User: The target is a type II toxin-antitoxin system RelE/ParE family toxin from Phaeodactylibacter.

Target sequence: MVKKYKVRITPKARQDLSQIVQYLRRSESNTVATNVKRGIMEAIGRLETYPESHEAFKEISTEQVVFRRMLKWEYKIVYTVDKEELVVLVVKIYHSHQRQEEIIDELKS

Starting antibody Fv: VH: EVQLQQSGAELVRPGASVKLSCTASGFISTNDFFHWVKQRPEQGLEWIGRIKPANGKTRYAPKFQDKATITADTSSNTAYLQLSSLTSEDTAVYYCTRLIITIPLLEVYWGQGTTLTVSS VL: DIQMTQTTSSLSASLGDRVTISCRASQDIENELNWYQQKPDGTVKLLIYYTSKLRSGVPSRFSGSGSGTDYSLTISNLEQEDIATYFCQQDYDFPYTFGGGTKVEIK

Backbone model:
């Protein structure tokens, strides 16, 4: 049987999504912002199964904590998997055009 | 620092057309928007529409869709508002604004306004 | 269109007073609410964006609050330079719309 994980989103990652939505409303439209929010949340929800199938984010991972990164459109979703507790924790959501060095620095702190 | 300089006051007759301009100076990106806003005495502010200079995409408020045409010239950092079939209802001060969207910040710069008077 | 309503069109207050200006949207705008100041000479400046975020350089006596349909701007200690008309504006959905303005005067 496929293990089903509880997917959680940190306060910081929720703020990230809110900022993406604000940006899209101002730069595109409310319709675009709503569609992108829905797509990102659906992609996050799919992490309840096979959360380890996505690429490891080696730049910030340690022997103790493996970060993984999923792509949805131009957005990257960074999360960890706790296999003992069956929990996926989404820690960051960012646009591909953001500087990766800034994201890595933020996540390591 | 962004500064917006608008064209001078206009006095025009009903039925004519007019083209107002707004030139931005300072460091600006063609991916940032120009907006146009109408203000009549005692009427408050009305958003006319916007343009992204980089791709020329526009969006208009429905009430101005057949009245206004917004264009931009990226080489001169200038946006234009053309108003057609002028009536006394078009007598107003017209502002341009420049929106710079940098999360978490929003910067909005306003021009000085251009007075348009439509009179017979 | 989303209607923005400022029911108070004019108010008088004394220097040092706490002044609160209200703005109501005809639907939930999810905190996408900005405040502008228009001075008597016609100059317009952004004060607050996204309900409560203060633009750089705006005095800390200005604050914004609200959610859903109900929003407010507060001036905690009115100064002479705050004589102006204050407009709320939603940037939630097209067309963007403004409140009718609230003129603040000194008694």
């Amino acid at each position: 049987m496929v293990k089903k994980y509880k997917v959680r989103i940190t306060p910081k990652a929720r703020q990230d999504l809110s900022q993406i939505v604000q940006y899209l409303r101002r730069s595109e439209s409310n319709t675009v912002a709503t569609n992108v929010k829905r797509g990102i949340m659906e992609a996050i929800g799919r992490l309840e199964t096979y959360p380890e199938s996505h690429e490891a984010f080696k730049e910030i991972s340690t022997e103790q904590v493996v970060f993984r990164r999923m792509l949805k459109w131009e957005y990257k979703i960074v999360y960890t998997v706790d296999k003992e507790e069956l929990v996926v924790l989404v820690v960051k959501i960012y646009h591909s055009h953001q500087r990766q060095e800034e994201i890595i620095d933020e996540l390591k702190s | 620092e962004v500064q917006l300089q608008q064209s001078g006051a206009e006095l025009v007759r009903p039925g004519a057309s007019v083209k107002l301009s707004c030139t931005a100076s300072g460091f600006i990106s063609t991916n940032d928007f120009f907006h146009w806003v109408k203000q009549r005495p005692e009427q408050g502010l009305e958003w006319i529409g916007r343009i992204k200079p980089a791709n020329g995409k526009t969006r208009y408020a429905p009430k101005f869709q057949d009245k206004a045409t917004i264009t931009a010239d990226t080489s001169s950092n200038t946006a234009y508002l053309q108003l057609s079939s002028l009536t006394s209802e078009d007598t107003a001060v017209y502002y341009c604004t420049r929106l710079i969207i940098t999360i978490p910040l929003l910067e909005v710069y306003w021009g000085q306004g251009t007075t348009l008077t439509v009179s017979s | 269109d989303i209607q923005m309503t400022q029911t108070t069109s004019s108010l008088s207050a004394s220097l040092g007073d706490r002044v609160t200006i209200s703005c109501r949207a005809s639907q939930d705008i999810e905190n996408e609410l900005n405040w502008y100041q228009q001075k008597p000479d016609g100059t317009v400046k952004l004060l607050i964006y996204y309900t409560s975020k203060l633009r750089s350089g705006v005095p800390s006596r200005f604050s914004g609050s609200g959610s859903g349909t109900d929003y407010s701007l507060t001036i905690s200690n009115l100064e002479q330079e705050d004589i102006a008309t204050y407009f709320c504006q939603q940037d939630y959905d097209f067309p963007y719309t403004f409140g009718g303005g609230t003129k603040v005067e000194i008694k």

Reply: The structures and binding effects discussed here all come from computation rather than measurement.

User: Numbering each chain sequentially, what does the change LC Y96Q do?

Reply: LC Y96, in CDR-L3, only grazes target R25 and R26. Even so, predicted affinity is far lower with glutamine. The mutant has no reliable modelled pose, which suggests that the ring matters more than its light contact implies, perhaps as a support for the loop.

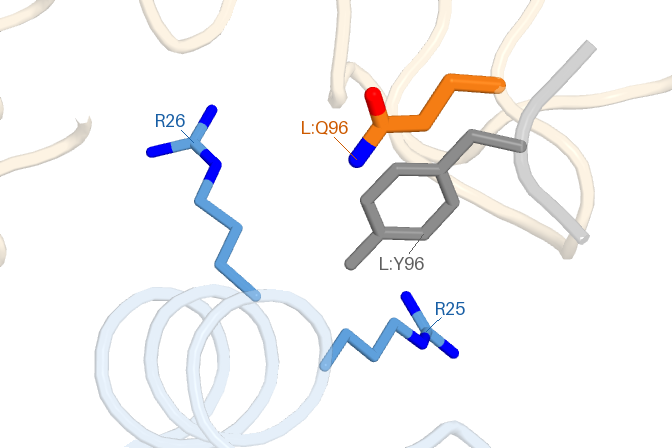
LC Y96Q beside target R25 and R26, with the old side chain gray, the new one orange and target residues blue. The close-ups each come from a single predicted structure, whose polar contacts are dashed; only those that persist from model to model count as bonds in the text.

User: What about LC D91Y?

Reply: LC D91, in the same loop, forms a salt bridge with target R26. Tyrosine is predicted to destabilize the complex greatly, and the antibody cannot be placed with confidence. The likely cause is that a bulky, neutral ring cannot balance the arginine's positive charge.

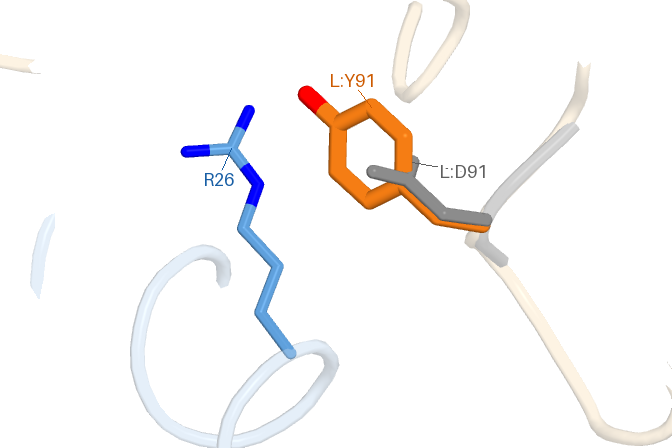
LC D91Y laid onto the parent's pose, with target R26.

User: How does LC Y92N fare?

Reply: LC Y92, also in CDR-L3, rests against target R25 and N30. This mutant has much lower predicted affinity and no dependable pose. Asparagine probably offers too little surface to replace the broad face of the ring.

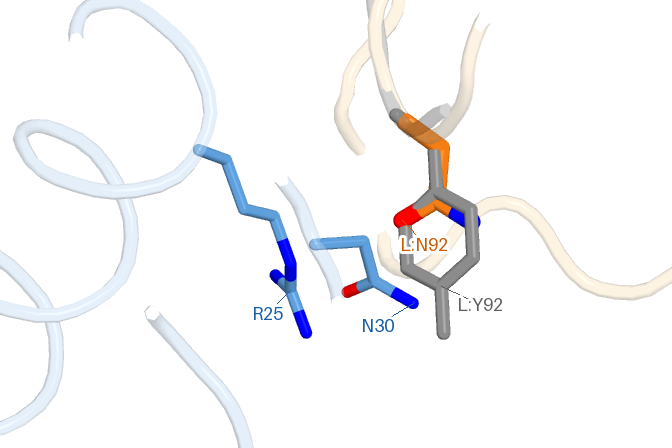
LC Y92N overlaid on the parent's pose, near target R25 and N30.

User: And LC Y92R?

Reply: This removes the same tyrosine from target R25 and N30, and it is predicted to destabilize the complex severely. No trustworthy pose emerges. Besides losing the ring, the change may put a repelling positive charge next to R25.

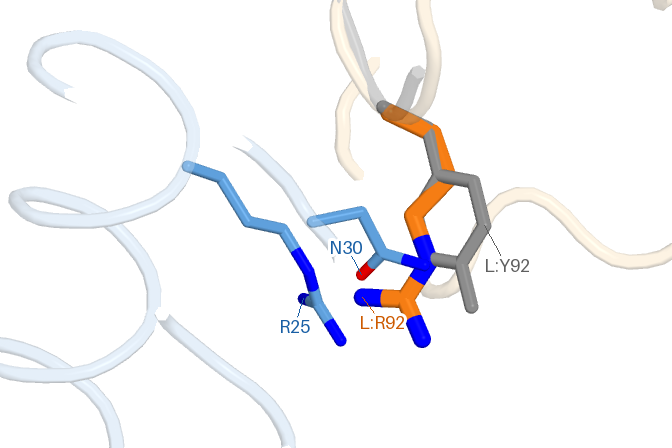
LC Y92R placed on the parent's pose, with target R25 and N30.

User: What happens with HC I103P?

Reply: HC I103, in CDR-H3, lies against Q19 and Y23 on a target helix. Predicted affinity is lower with proline, and the pose is uncertain. Proline has less hydrophobic reach and restricts the backbone, either of which could spoil the fit.

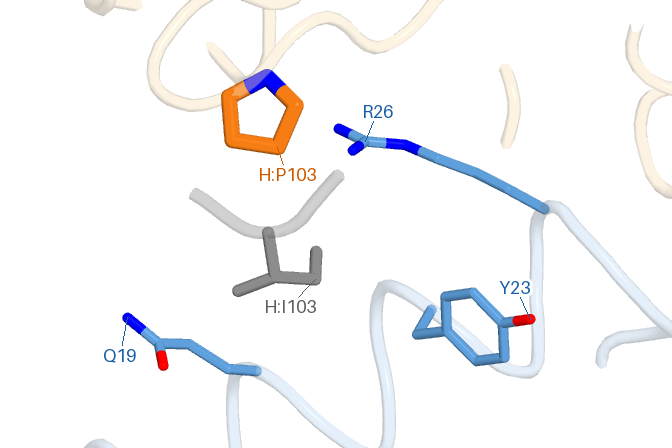
HC I103P laid onto the parent's pose, with target Q19, Y23 and R26.

User: What does HC I103N do?

Reply: Asparagine replaces that same isoleucine beside target Q19 and Y23. It is predicted to destabilize the complex, with no clear pose to inspect. Taken together, the two substitutions suggest that this patch prefers a sizeable nonpolar side chain.

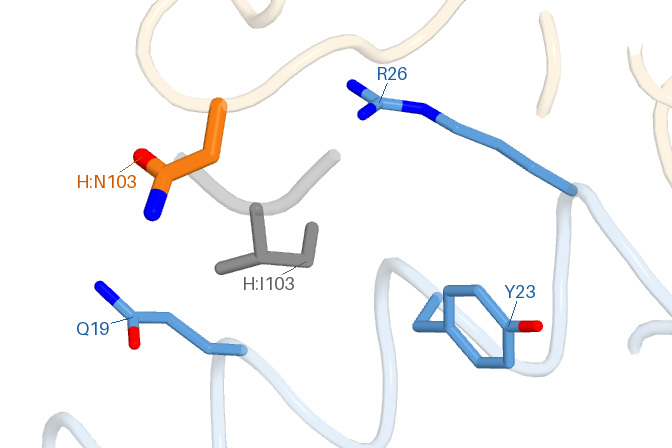
HC I103N overlaid on the parent's pose, near target Q19, Y23 and R26.

User: How about LC Y96W?

Reply: The tyrosine at LC 96 just brushes target R25 and R26. With tryptophan, predicted affinity is higher, and this mutant becomes the parent sequence. LC W96 itself only grazes R26, while LC E32 gains packing against target Q22. Given the glutamine result, a large aromatic group may fill space here and help seat the neighboring loops.

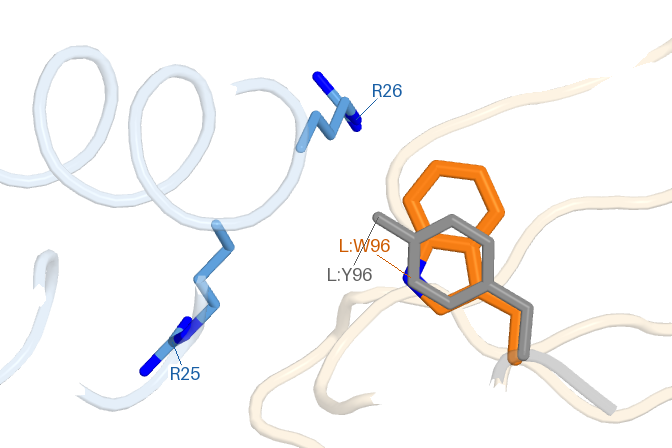
LC Y96W with target R25 and R26.

User: What is the effect of LC Y92T?

Reply: LC Y92 lies against target R25 and N30, and replacing it with threonine makes predicted affinity far lower. The mutant cannot be positioned reliably. Threonine keeps a hydroxyl group, but that seems to be no substitute for the ring.

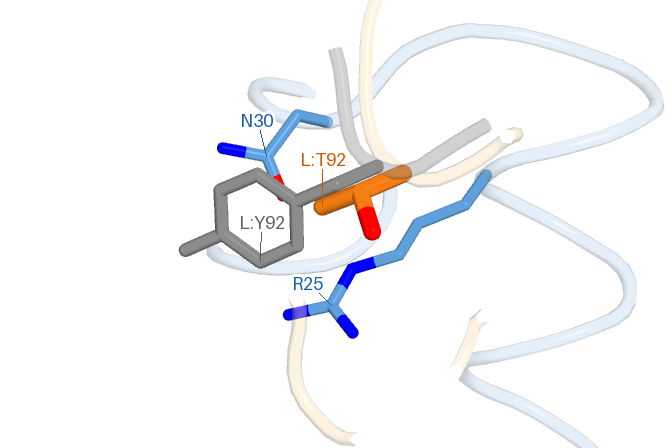
LC Y92T beside target R25 and N30.

User: And HC I101P?

Reply: HC I101, in CDR-H3, contacts target Y23 and R26. Proline is predicted to stabilize the complex, so it joins LC W96 in the parent sequence. It touches the same two residues, leaving the gain unexplained by contacts. One possibility is that it stiffens the loop in a shape suited to binding.

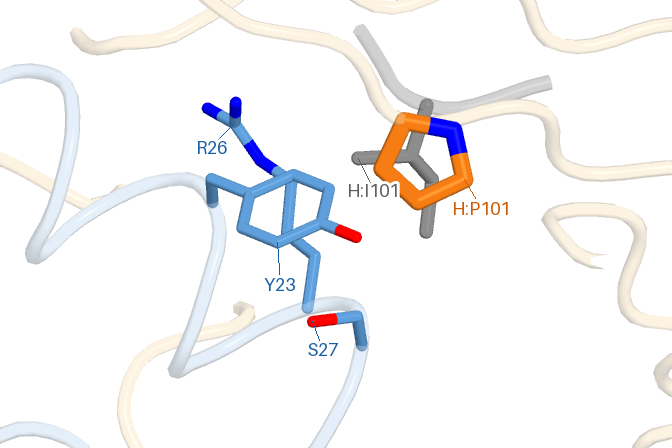
HC I101P with target Y23, R26 and S27.

User: What comes of LC D93H?

Reply: LC D93, in CDR-L3, sits against target N30. Predicted affinity is much lower with histidine, and no convincing pose is found. The ring may be too bulky, or the negative charge may matter near this arginine-bearing part of the target.

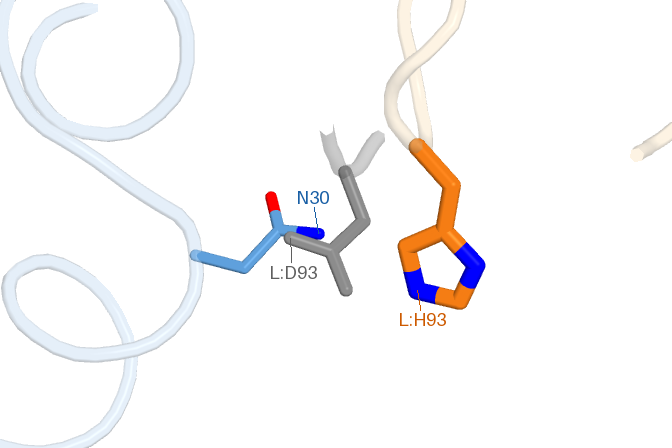
LC D93H beside target N30.

User: How does LC E32Q compare with the parent sequence?

Reply: LC E32, in CDR-L1, packs against target Q22 and R25 and forms salt bridges with R25 and R26. Glutamine gives higher predicted affinity and is carried into the parent sequence. It keeps the packing and trades the salt bridges for a hydrogen bond to R25, while LC D91 gains packing against R26. With other acidic residues already pairing with both arginines, a neutral amide may be less costly to bury.

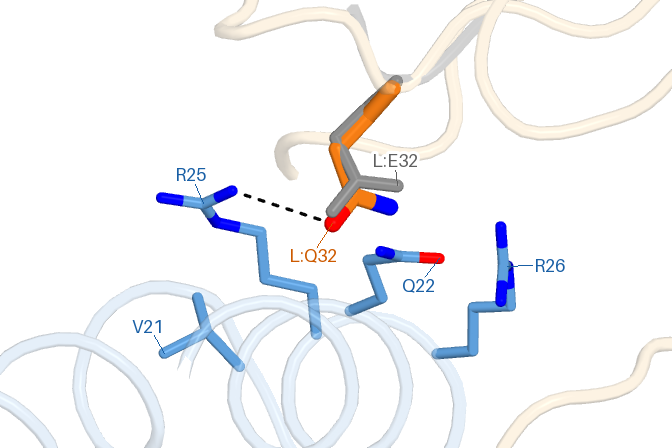
LC E32Q with target V21, Q22, R25 and R26.

User: What about HC L99S?

Reply: HC L99, in CDR-H3, has no consistent contact with the target. Predicted affinity is about the same with serine, so the parent sequence keeps leucine. Serine makes no lasting contact either, which probably explains the tolerance.

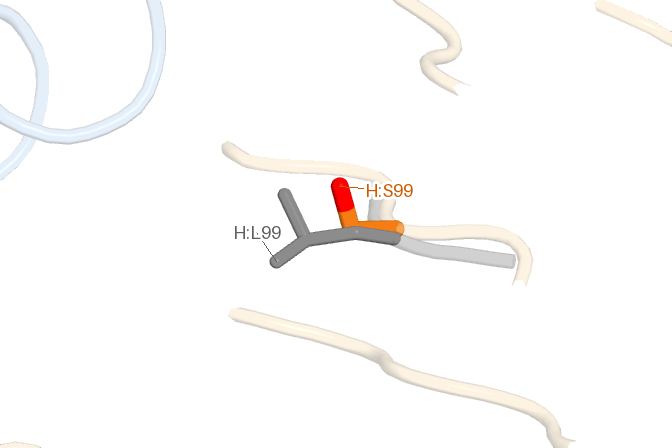
HC L99S, with no target residue close enough to be drawn.

User: What does LC Y92D do?

Reply: Here aspartate replaces the ring that rests on target R25 and N30. The change is predicted to destabilize the complex greatly. LC D92 does form a salt bridge with R25 and hydrogen bonds to N30, including a backbone one, but LC Q32 loses its hydrogen bond to R25. As with the other replacements for this tyrosine, polar chemistry apparently cannot make up for lost aromatic packing.

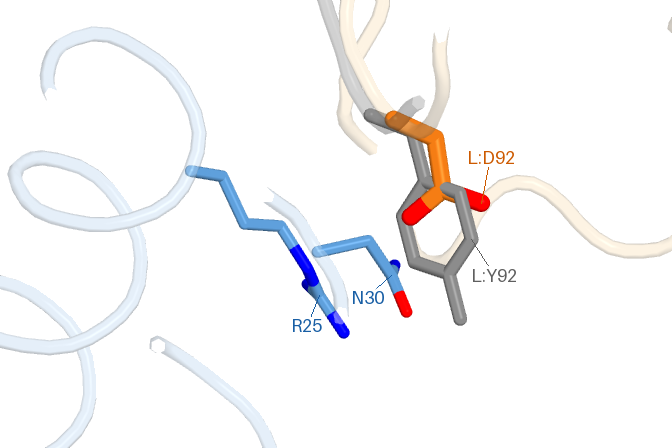
LC Y92D with target R25 and N30.

User: And LC F94V?

Reply: In the current parent sequence, LC F94 in CDR-L3 skims target R25, R26, E28 and S29. The valine mutant has lower predicted affinity. Its shorter side chain makes no persistent contact with the target, suggesting that the ring's light touches add up.

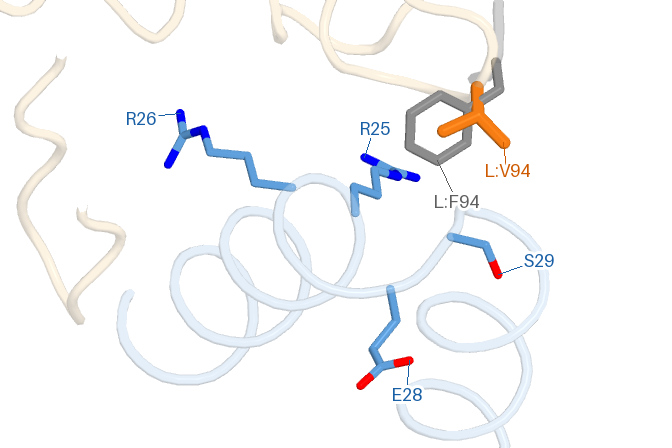
LC F94V near target R25, R26, E28 and S29.

User: How does LC D91Q fare?

Reply: LC D91 now both packs against target R26 and forms a salt bridge with it. Predicted affinity is far lower with glutamine, and the pose is unresolved. Glutamine and tyrosine are both neutral and larger than aspartate, so a short, negatively charged partner seems to suit R26.

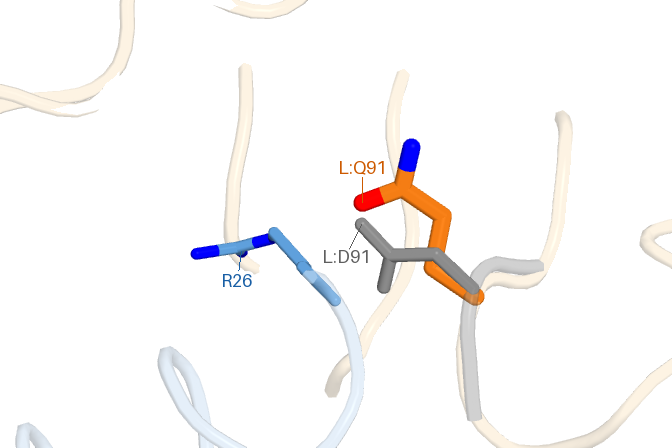
LC D91Q laid onto the parent's pose, with target R26.

User: What happens with LC D93Q?

Reply: LC D93 leans on target N30. Glutamine is predicted to destabilize the complex strongly. The pose shifts, and the new side chain has no regular target contact. Like histidine, it adds size and removes the negative charge, so either could be responsible.

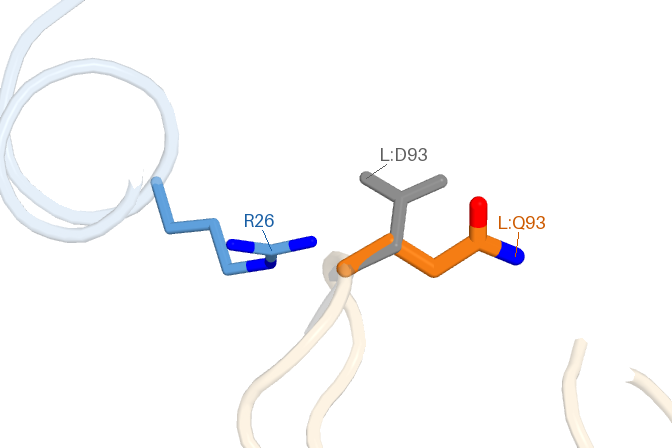
LC D93Q with the parent binder laid onto the new pose, showing target R26.

User: What is the effect of LC E30N?

Reply: LC E30, in CDR-L1, makes a salt bridge with target R25. Asparagine leaves predicted affinity much lower, without a credible pose. It is both shorter and uncharged, and with LC 32 already neutral, it likely deprives R25 of its remaining acidic partner.

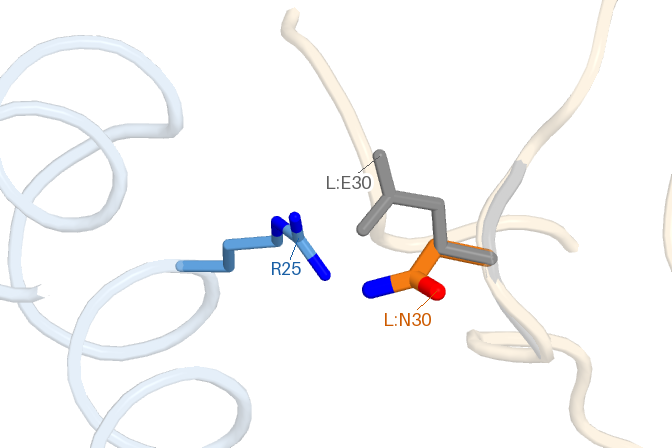
LC E30N overlaid on the parent's pose, beside target R25.

User: How about HC L106V?

Reply: HC L106, in CDR-H3, rests against target R26. Predicted affinity is essentially unchanged, and leucine stays in the parent sequence. Valine still reaches R26, and HC P101 gains packing against target S27, so a smaller hydrophobic side chain appears adequate.

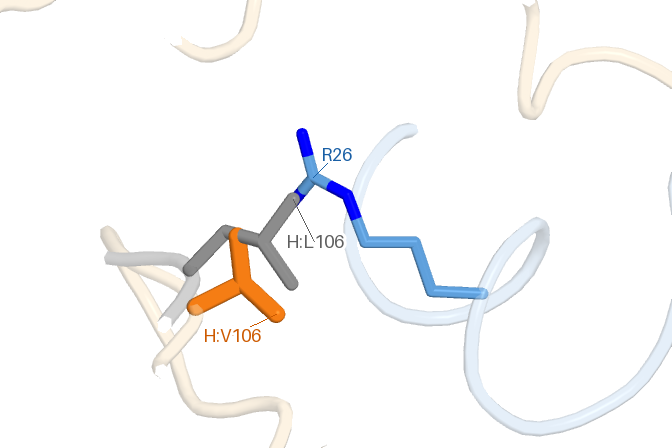
HC L106V with target R26.

User: Which design is best overall?

Reply: It is LC Y96W + HC I101P + LC E32Q, whose predicted affinity is far higher than that of the starting antibody.

Final sequence: VH: EVQLQQSGAELVRPGASVKLSCTASGFISTNDFFHWVKQRPEQGLEWIGRIKPANGKTRYAPKFQDKATITADTSSNTAYLQLSSLTSEDTAVYYCTRLIPTIPLLEVYWGQGTTLTVSS VL: DIQMTQTTSSLSASLGDRVTISCRASQDIENQLNWYQQKPDGTVKLLIYYTSKLRSGVPSRFSGSGSGTDYSLTISNLEQEDIATYFCQQDYDFPWTFGGGTKVEIK

Its interface is modelled with moderate confidence and covers a mostly helical stretch of the target from S18 to N30.

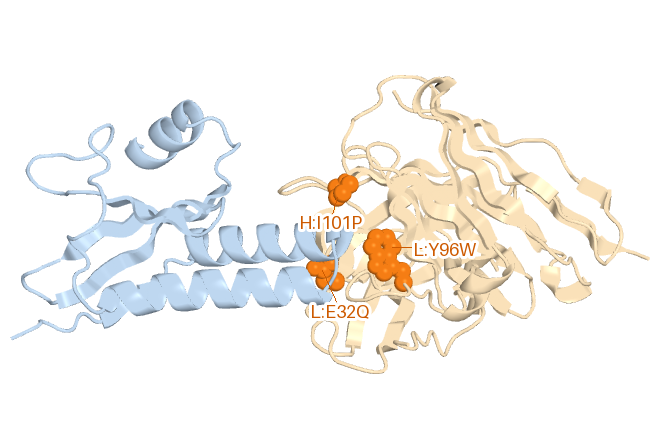
The whole final complex, with the target pale blue, the binder pale orange and side chains that differ from the start as orange spheres.

User: What does this target want from a binder?

Reply: The predictions favor an acidic partner for each of two target arginines: LC E30 for R25 and LC D91 for R26. Beside them, neutral glutamine is preferred to glutamate at LC 32. They also favor aromatic side chains in CDR-L3, with LC Y92 against R25 and N30, LC W96 against R26 in the final model, and LC F94 retained. LC D93 is best kept beside target N30.

In CDR-H3, the preference is for proline at HC 101, against target Y23, and hydrophobic isoleucine at HC 103, against Q19, I20 and Y23. HC 106 accepts leucine or valine, and HC 99 tolerates serine. Other modelled contacts, such as the hydrogen bonds from HC R50 to the backbone of target R26, S27 and E28, remain untested.

The predictions argue against neutralizing LC E30, LC D91 or LC D93, removing the CDR-L3 rings at LC 92, 94 or 96, and putting proline or asparagine at HC 103. At LC 92, they favor keeping the aromatic surface even over gaining a salt bridge.